Mutations in a nanobody designed against a DUF4911 protein

The target was a DUF4911 domain-containing protein from Aquificota, possibly a single domain of it.

Target sequence: MQFVEIAPDYFVNAAKVVQFRLLYLPERGGYCWVFTLEGGKNLFSIPFGDEEEARQWLAESFSGLSRLTERRRLEHREYDPTA

Starting nanobody, numbered sequentially along the chain: QVQLQESGGGLVQPGGSLRLSCAASGSISSMSMLGWYRQDPGKGRELVALITRRGHITYAGSVKGRFTISRDNAKNTVYLEMSSLKPEDTAVYYCNAERYWDPNTYTEFWGQGTQVTVSS

Co-folded model of the target and the binder:
């Protein structure tokens, strides 16, 4: 069971995240990940200055998921977005 | 209640440098996020640079490599070092602090802004 800090002092159980999407949020002036939990609740990451930084942050924060996704891609030559 | 006051703006030639300072009336060491935003007339505020309590730093792509955010917790001050300034950096720059992150409620503080003008 892995907890991921999606914002300072705001942790989520990675096993309970069913989907995530990057959105530009005008209210925050930047890009935020939107995590959807089991049950449908949405949580937001810290804002990022560009999409590449947001994606790098995600890979580092969910490193187990990134490694699993990369291993599966290499094995099947396709990216599997399910996490 | 925390008040933020920016300083260090002004008129500078292209290629020049400025250091913006943001003095806080209270402790910044416990803030979840500290940042600089900028705004052109008629547009929304855009994130320029952000530093989190965990030490993560992000920059807008347009300023990456030219701007540096930092903080001095002992002085309760946040800085933005701006170099290689371009006319498109012209904007009002705002200091921002956020005590907690919560998708339903936030506690954030804004300064009044300082004008940066890059022109020959």
């Amino acid at each position: 069971m892995q907890f991921v800090e999606i914002a300072p002092d705001y942790f989520v159980n990675a096993a309970k995240v069913v989907q995530f999407r990057l959105l530009y949020l005008p209210e925050r002036g930047g890009y935020c990940w939107v995590f959807t939990l089991e049950g449908g609740k949405n949580l937001f990451s810290i804002p990022f200055g560009d999409e590449e930084e947001a994606r790098q942050w995600l890979a580092e924060s969910f490193s187990g998921l990134s490694r699993l996704t990369e291993r599966r891609r290499l094995e099947h030559r396709e990216y599997d977005p399910t996490a | 209640q925390v008040q933020l006051q920016e300083s260090g703006g002004g008129l500078v030639q292209p290629g020049g440098s400025l250091r913006l300072s943001c003095a806080a009336s209270g402790s910044i060491s416990s803030m979840s996020m500290l940042g600089w935003y900028r705004q052109d007339p008629g547009k929304g505020r855009e994130l320029v640079a952000l530093i989190t309590r965990r030490g993560h730093i992000t920059y807008a792509g347009s300023v990456k490599g030219r701007f540096t955010i930092s903080r001095d917790n002992a002085k309760n001050t946040v800085y933005l070092e701006m170099s290689s300034l371009k006319p498109e950096d012209t904007a009002v720059y705002y200091c921002n602090a956020e005590r907690y992150w919560d998708p339903n409620t936030y506690t954030e503080f804004w300064g009044q802004g300082t004008q940066v003008t890059v022109s020959s």

None of these binders was made or assayed, and all structures and binding effects are predictions.

The first design carried Y106L, in CDR3, where the tyrosine had packed against target R28. The mutation was computed to be unfavorable. No reliable binding pose emerged, so the leucine's contacts are unknown. A flat aromatic ring can lie along an arginine side chain, and branched leucine was probably a poor substitute for that surface.

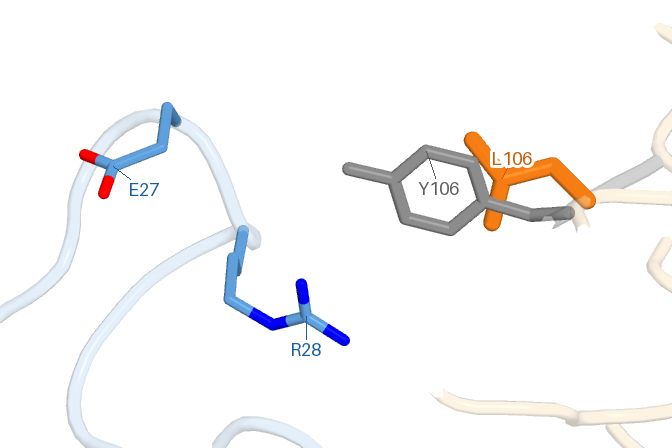
Y106L beside target E27 and R28, with the old side chain in gray, the new one in orange and target residues in blue. Dashes in these pictures mark polar contacts in a single prediction; the text goes by what most predictions agree on, which may be fewer bonds.

R53W, in CDR2, replaced an arginine that formed a salt bridge with target D9. This design was inferior by the score, and the starting sequence remained the parent. Its position on the target could not be modelled with confidence. Tryptophan offers an aspartate no complementary charge, which may account for the loss.

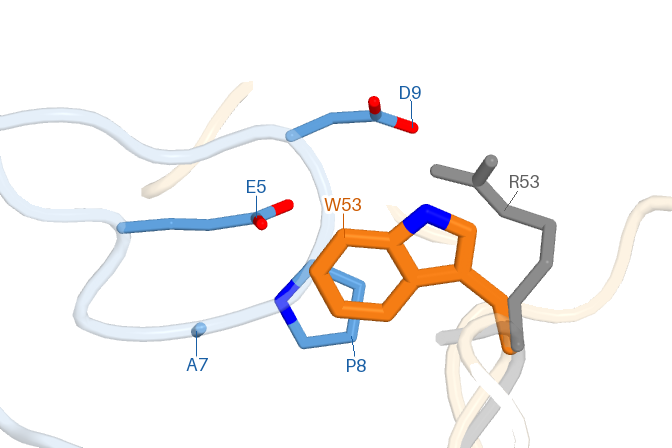
R53W laid onto the earlier design's pose, near target E5, A7, P8 and D9.

In CDR3, P103 rested against target Y10 and L43, and the next design changed it by P103M. The variant was expected to be a weaker binder and was set aside. Its pose was also uncertain. Methionine is hydrophobic but long and flexible, so the site may depend on the compact ring of proline or on its restraint of the loop.

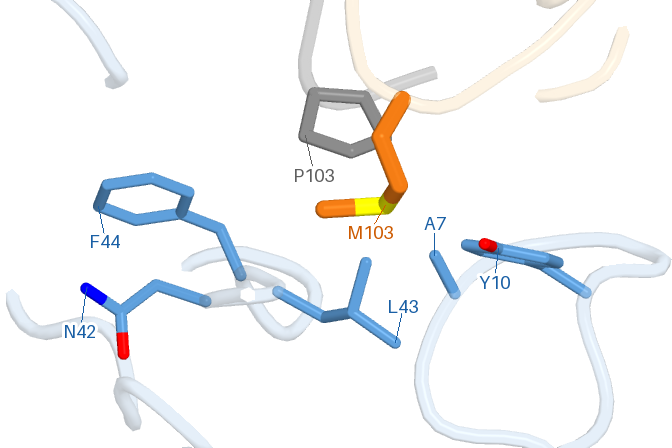
P103M with target A7, Y10, N42, L43 and F44.

S29A/M31F/Y59F combined changes in CDR1 and CDR2. Neither S29 nor M31 had a stable target contact, while Y59 hydrogen-bonded through its backbone to target E53. The combination was expected to enhance affinity greatly and became the parent sequence. A29 and F31 made no lasting contact, and F59 only grazed target G49, D50 and E53. The gains appeared in CDR3, where Y100 and Y106 formed hydrogen bonds to target R28 and P103 packed against target I6. This suggests an indirect effect on how the loops sat, although no single mutation can be credited.

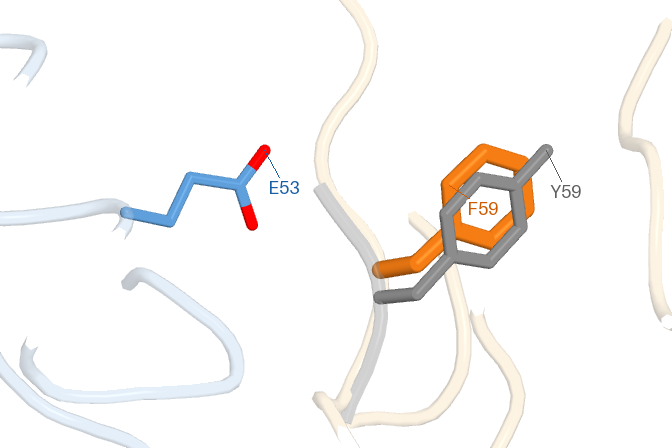
Y59F, from S29A/M31F/Y59F, beside target E53.

H56L altered a CDR2 histidine that lay against target W57. The change was computed to be favorable and was carried forward. The leucine touched target I46 and W57 only lightly, and binder G61 lost a backbone hydrogen bond to target D50. These contacts do not explain the gain, though a nonpolar side chain may suit such hydrophobic neighbors better than a polar imidazole.

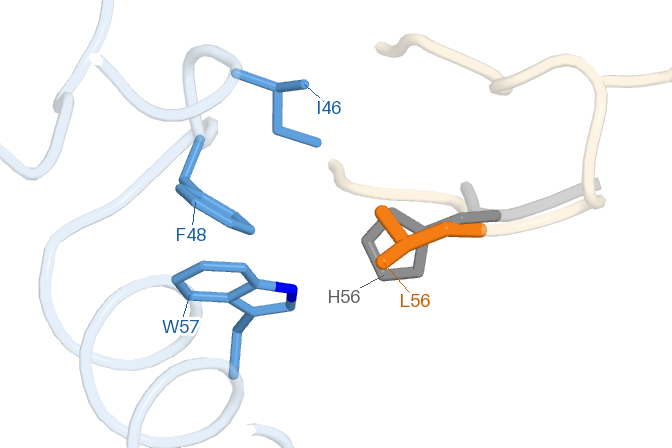
H56L among target I46, F48 and W57.

In this new parent, F59 made a backbone hydrogen bond to target E53. Mutating it by F59P gave a design that was inferior by the score and was dropped. Proline scarcely reached E53. Binder T58 lost its hydrogen bonds to target E53 and the G49 backbone, and binder K64 ceased to pack on E53, although L47 gained packing on target G49 and the G61 bond to target D50 returned. Proline lacks an amide hydrogen and restricts the backbone, so it probably disturbed the neighboring polar network.

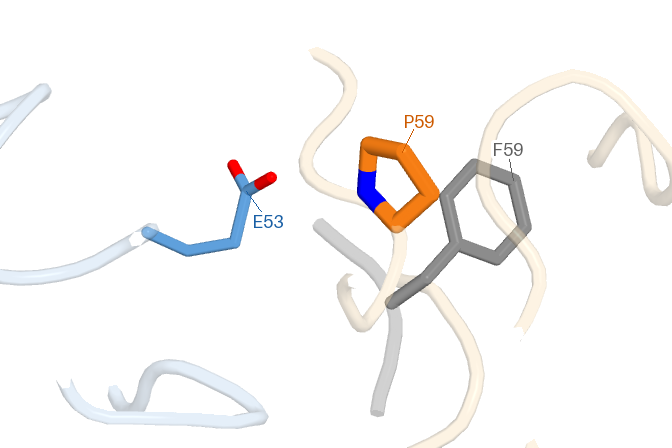
F59P beside target E53.

T58A shortened a CDR2 threonine that packed on target F48 and hydrogen-bonded to target E53 and the backbone of G49. It was expected to reduce affinity sharply, and the parent was kept. No dependable pose was found. Threonine supplies both a hydroxyl for hydrogen bonding and a methyl for packing, and alanine presumably could fill neither role.

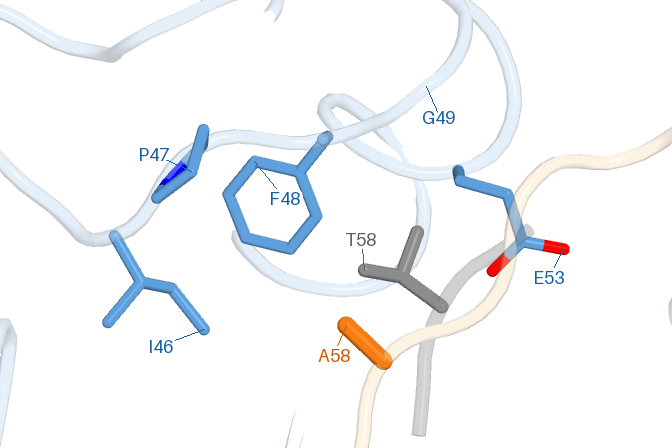
T58A with target I46, P47, F48, G49 and E53.

R53T changed the arginine paired with target D9. The outcome was computed to be unfavorable, and arginine stayed. Threonine merely brushed target P8, and new packing of binder L56 on target W57 did not compensate. Since a small polar residue and a large aromatic one had both fallen short, the missing positive charge was the likeliest common cause.

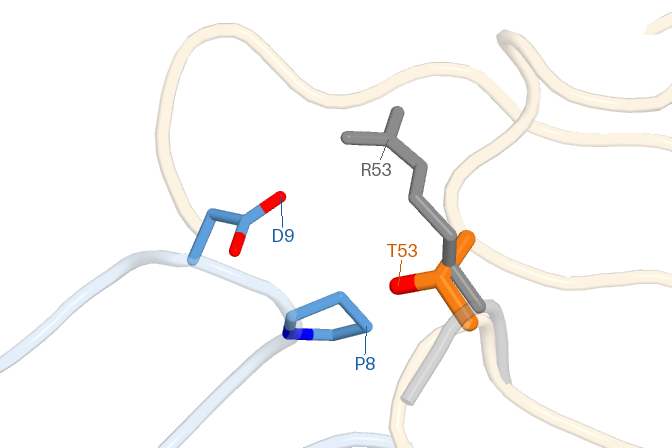
R53T near target P8 and D9.

F59H put histidine at the position whose backbone bonded to target E53. A weaker binder was expected from this design, so it was not adopted. The backbone hydrogen bond survived, and the contacts gave no explanation for the decline. That bond alone was apparently insufficient, and the hydrophobic phenyl ring may also have mattered.

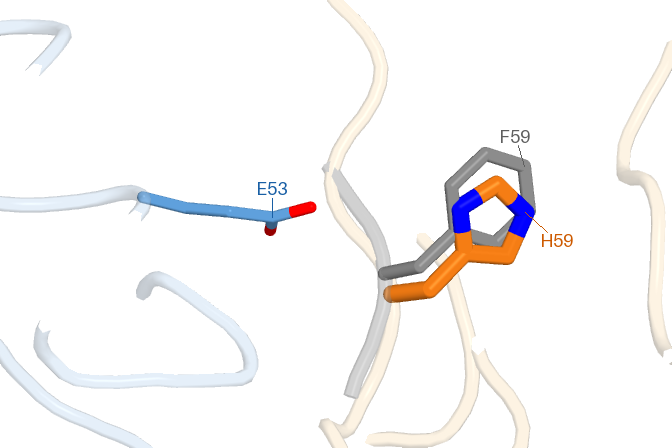
F59H beside target E53.

T52H enlarged a CDR2 residue that had only marginal contact with target I46. The design was far inferior by the score and was discarded. Histidine packed on target P8 and I46, binder R54 gained a salt bridge to target D9, and P103 gained a backbone hydrogen bond to target R28. However, framework L47 traded its backbone hydrogen bond with target G29 for simple packing and lost contact with target F48, while the salt bridge from binder E98 to target R28 disappeared. The larger ring probably shifted the nanobody, making local contacts at the expense of more valuable distant ones.

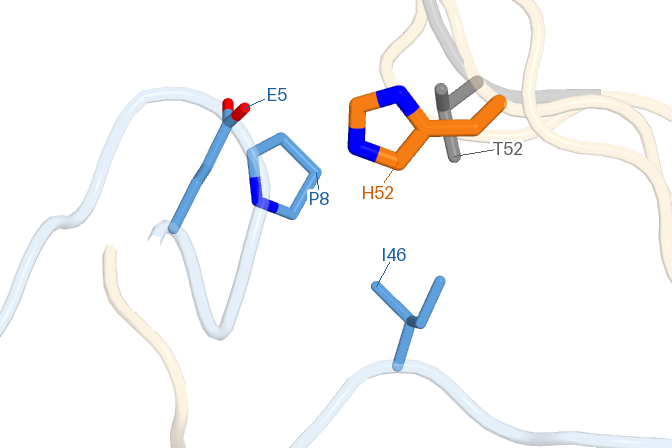
T52H with target E5, P8 and I46.

E98D shortened the CDR3 glutamate that formed the salt bridge to target R28. Despite the conserved charge, the mutation was computed to be strongly unfavorable and was not retained. Aspartate held no steady contact, and binder Y100 lost its hydrogen bond to target R28 and its packing on target A7 and P8. New contacts from R54 to target D9 and from W101 to target A7 did not make up for this. With one methylene fewer, the carboxylate probably could not reach the arginine and hold the loop in place.

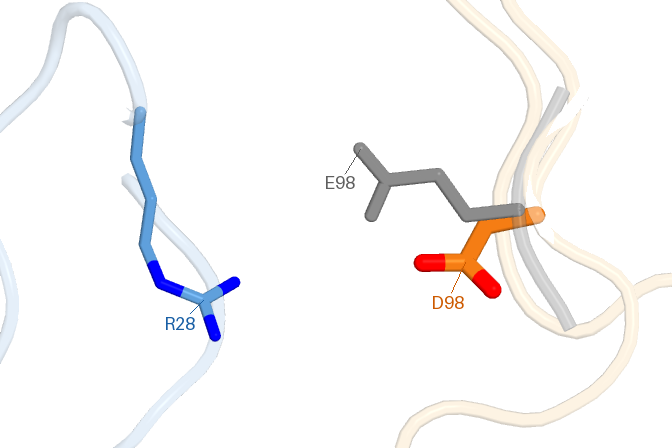
E98D beside target R28.

R53Y placed tyrosine where arginine had bridged to target D9. The variant was expected to be a much weaker binder, leaving the parent unchanged. It could not be placed reliably on the target. A phenolic hydroxyl can donate a hydrogen bond but carries no positive charge, so the result again suggested that D9 favors an ionic partner.

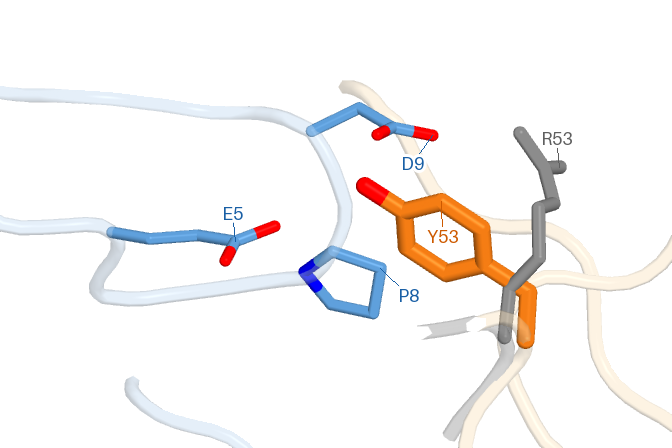
R53Y laid onto the earlier design's pose, near target E5, P8 and D9.

R99I replaced a CDR3 arginine that had no persistent target contact. This design was superior by the score and became the parent sequence. Isoleucine did not engage the target either, and the only gain was packing of binder L56 on target I46. The effect was presumably indirect. A β-branched residue might steady the backbone between E98 and Y100, but the contacts do not establish this.

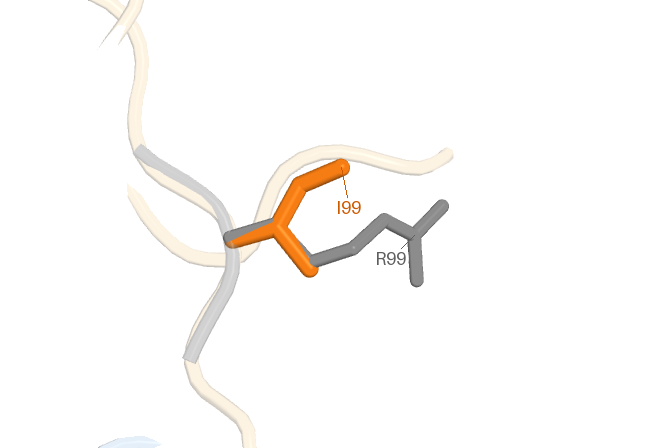
R99I, with no target residue close enough to be drawn.

L34V changed a CDR1 leucine that also lacked a stable target contact. Predicted affinity was essentially unchanged, and leucine was kept. Valine stayed clear of the target, while the adjacent M33 exchanged packing on target P8 for packing on target P47. One nonpolar contact seems to have offset the other.

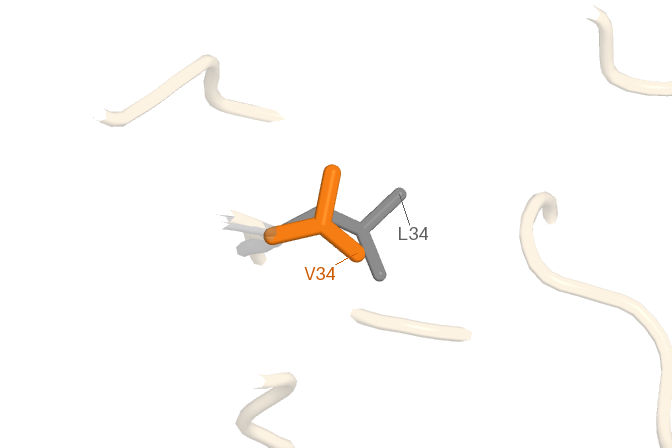
L34V, with no target residue near enough to show.

L34V/W101R/T105N joined that mutation to two in CDR3, and none of the original residues had steadily touched the target. The design was about level with the parent by the score and did not replace it. The new residues made no lasting contacts, and M33 again moved from target P8 to P47. The resemblance to L34V alone suggested that the CDR3 changes together had little effect.

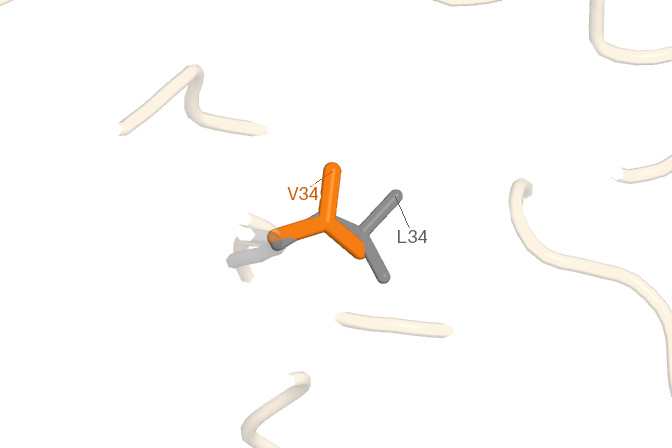
L34V, from L34V/W101R/T105N, with no target residue within drawing range.

T105N was then made alone, at a threonine with no regular partner on the target. It was computed to be neutral and was not carried forward. Asparagine found no partner either, and binder L56 lost its packing on target I46. Exchanging small polar residues at a position that did not engage the target probably altered little.

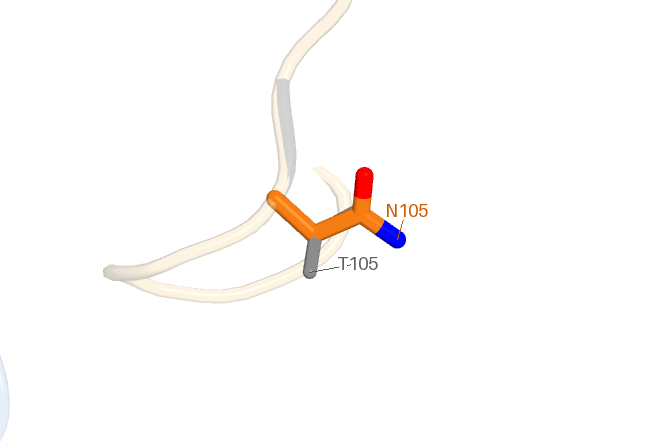
T105N, with no target residue close enough to appear.

L56F introduced an aromatic ring where leucine packed on target I46 and W57. Affinity was expected to stay about the same, and the parent was retained. Phenylalanine kept that packing and also reached target F48. Meanwhile the binder lost the T58 hydrogen bond to the target G49 backbone, the F59 backbone bond to target E53 and the K64 salt bridge to target D50. Extra hydrophobic contact appears to have been balanced by lost polar interactions.

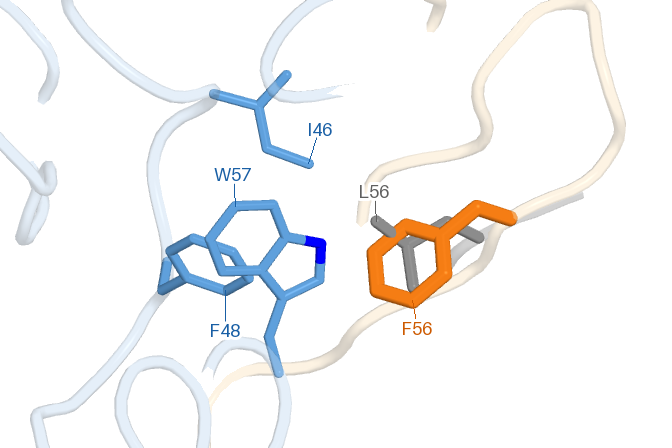
L56F among target I46, F48 and W57.

I57L changed a CDR2 isoleucine that just touched target E53. The score did not clearly separate this design from the parent, which was kept. Leucine made no steady contact, and binder L56 no longer packed on target I46. The side chain at 57 probably contributed too little for a swap between isomers to matter.

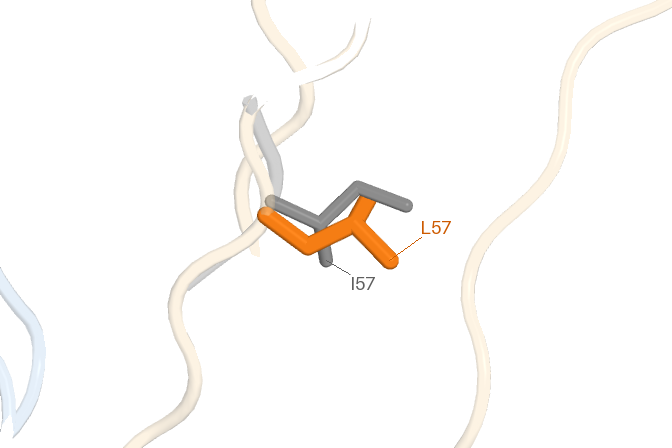
I57L, with no target residue near enough to be drawn.

The best design overall was S29A/M31F/H56L/Y59F/R99I. It had a confidently modelled interface and was expected to be a much stronger binder than the starting nanobody.

Final sequence: QVQLQESGGGLVQPGGSLRLSCAASGSIASFSMLGWYRQDPGKGRELVALITRRGLITFAGSVKGRFTISRDNAKNTVYLEMSSLKPEDTAVYYCNAEIYWDPNTYTEFWGQGTQVTVSS

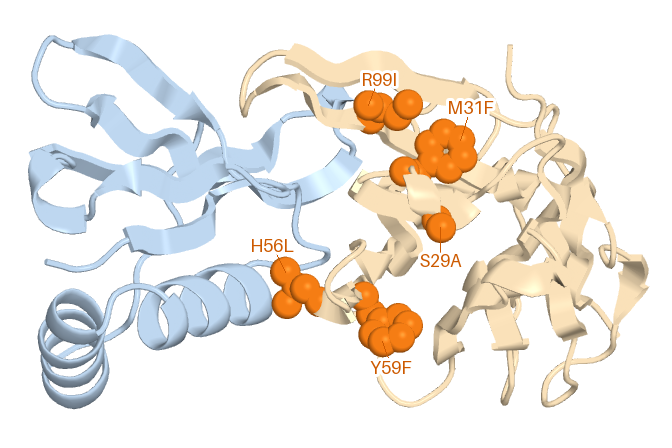
The final complex, with the target in pale blue, the binder in pale orange and the side chains that differ from the start as orange spheres.

Against this target, the predictions favored well-placed charges around a hydrophobic center. Binder R53 paired with target D9, supported by R54 at target E5 and D9. Target R28 was best served by a full-length glutamate at 98, with tyrosines at 100 and 106. Proline at 103 suited target I6, A7, Y10 and L43, and threonine at 58 linked target F48, G49 and E53, alongside the F59 backbone and K64. Leucine or phenylalanine at 56 suited target I46 and W57, while binder M33, L47 and L50 covered the stretch from target I46 to G49, although these last residues were never varied.

The predictions argued against removing the charge at 53, shortening E98 or T58, putting histidine at 52, using proline or histidine at 59, and placing methionine at 103 or leucine at 106. They tolerated the changes tried at 34, 57, 101 and 105, and favored isoleucine over arginine at 99, even though that position had no steady contact with the target.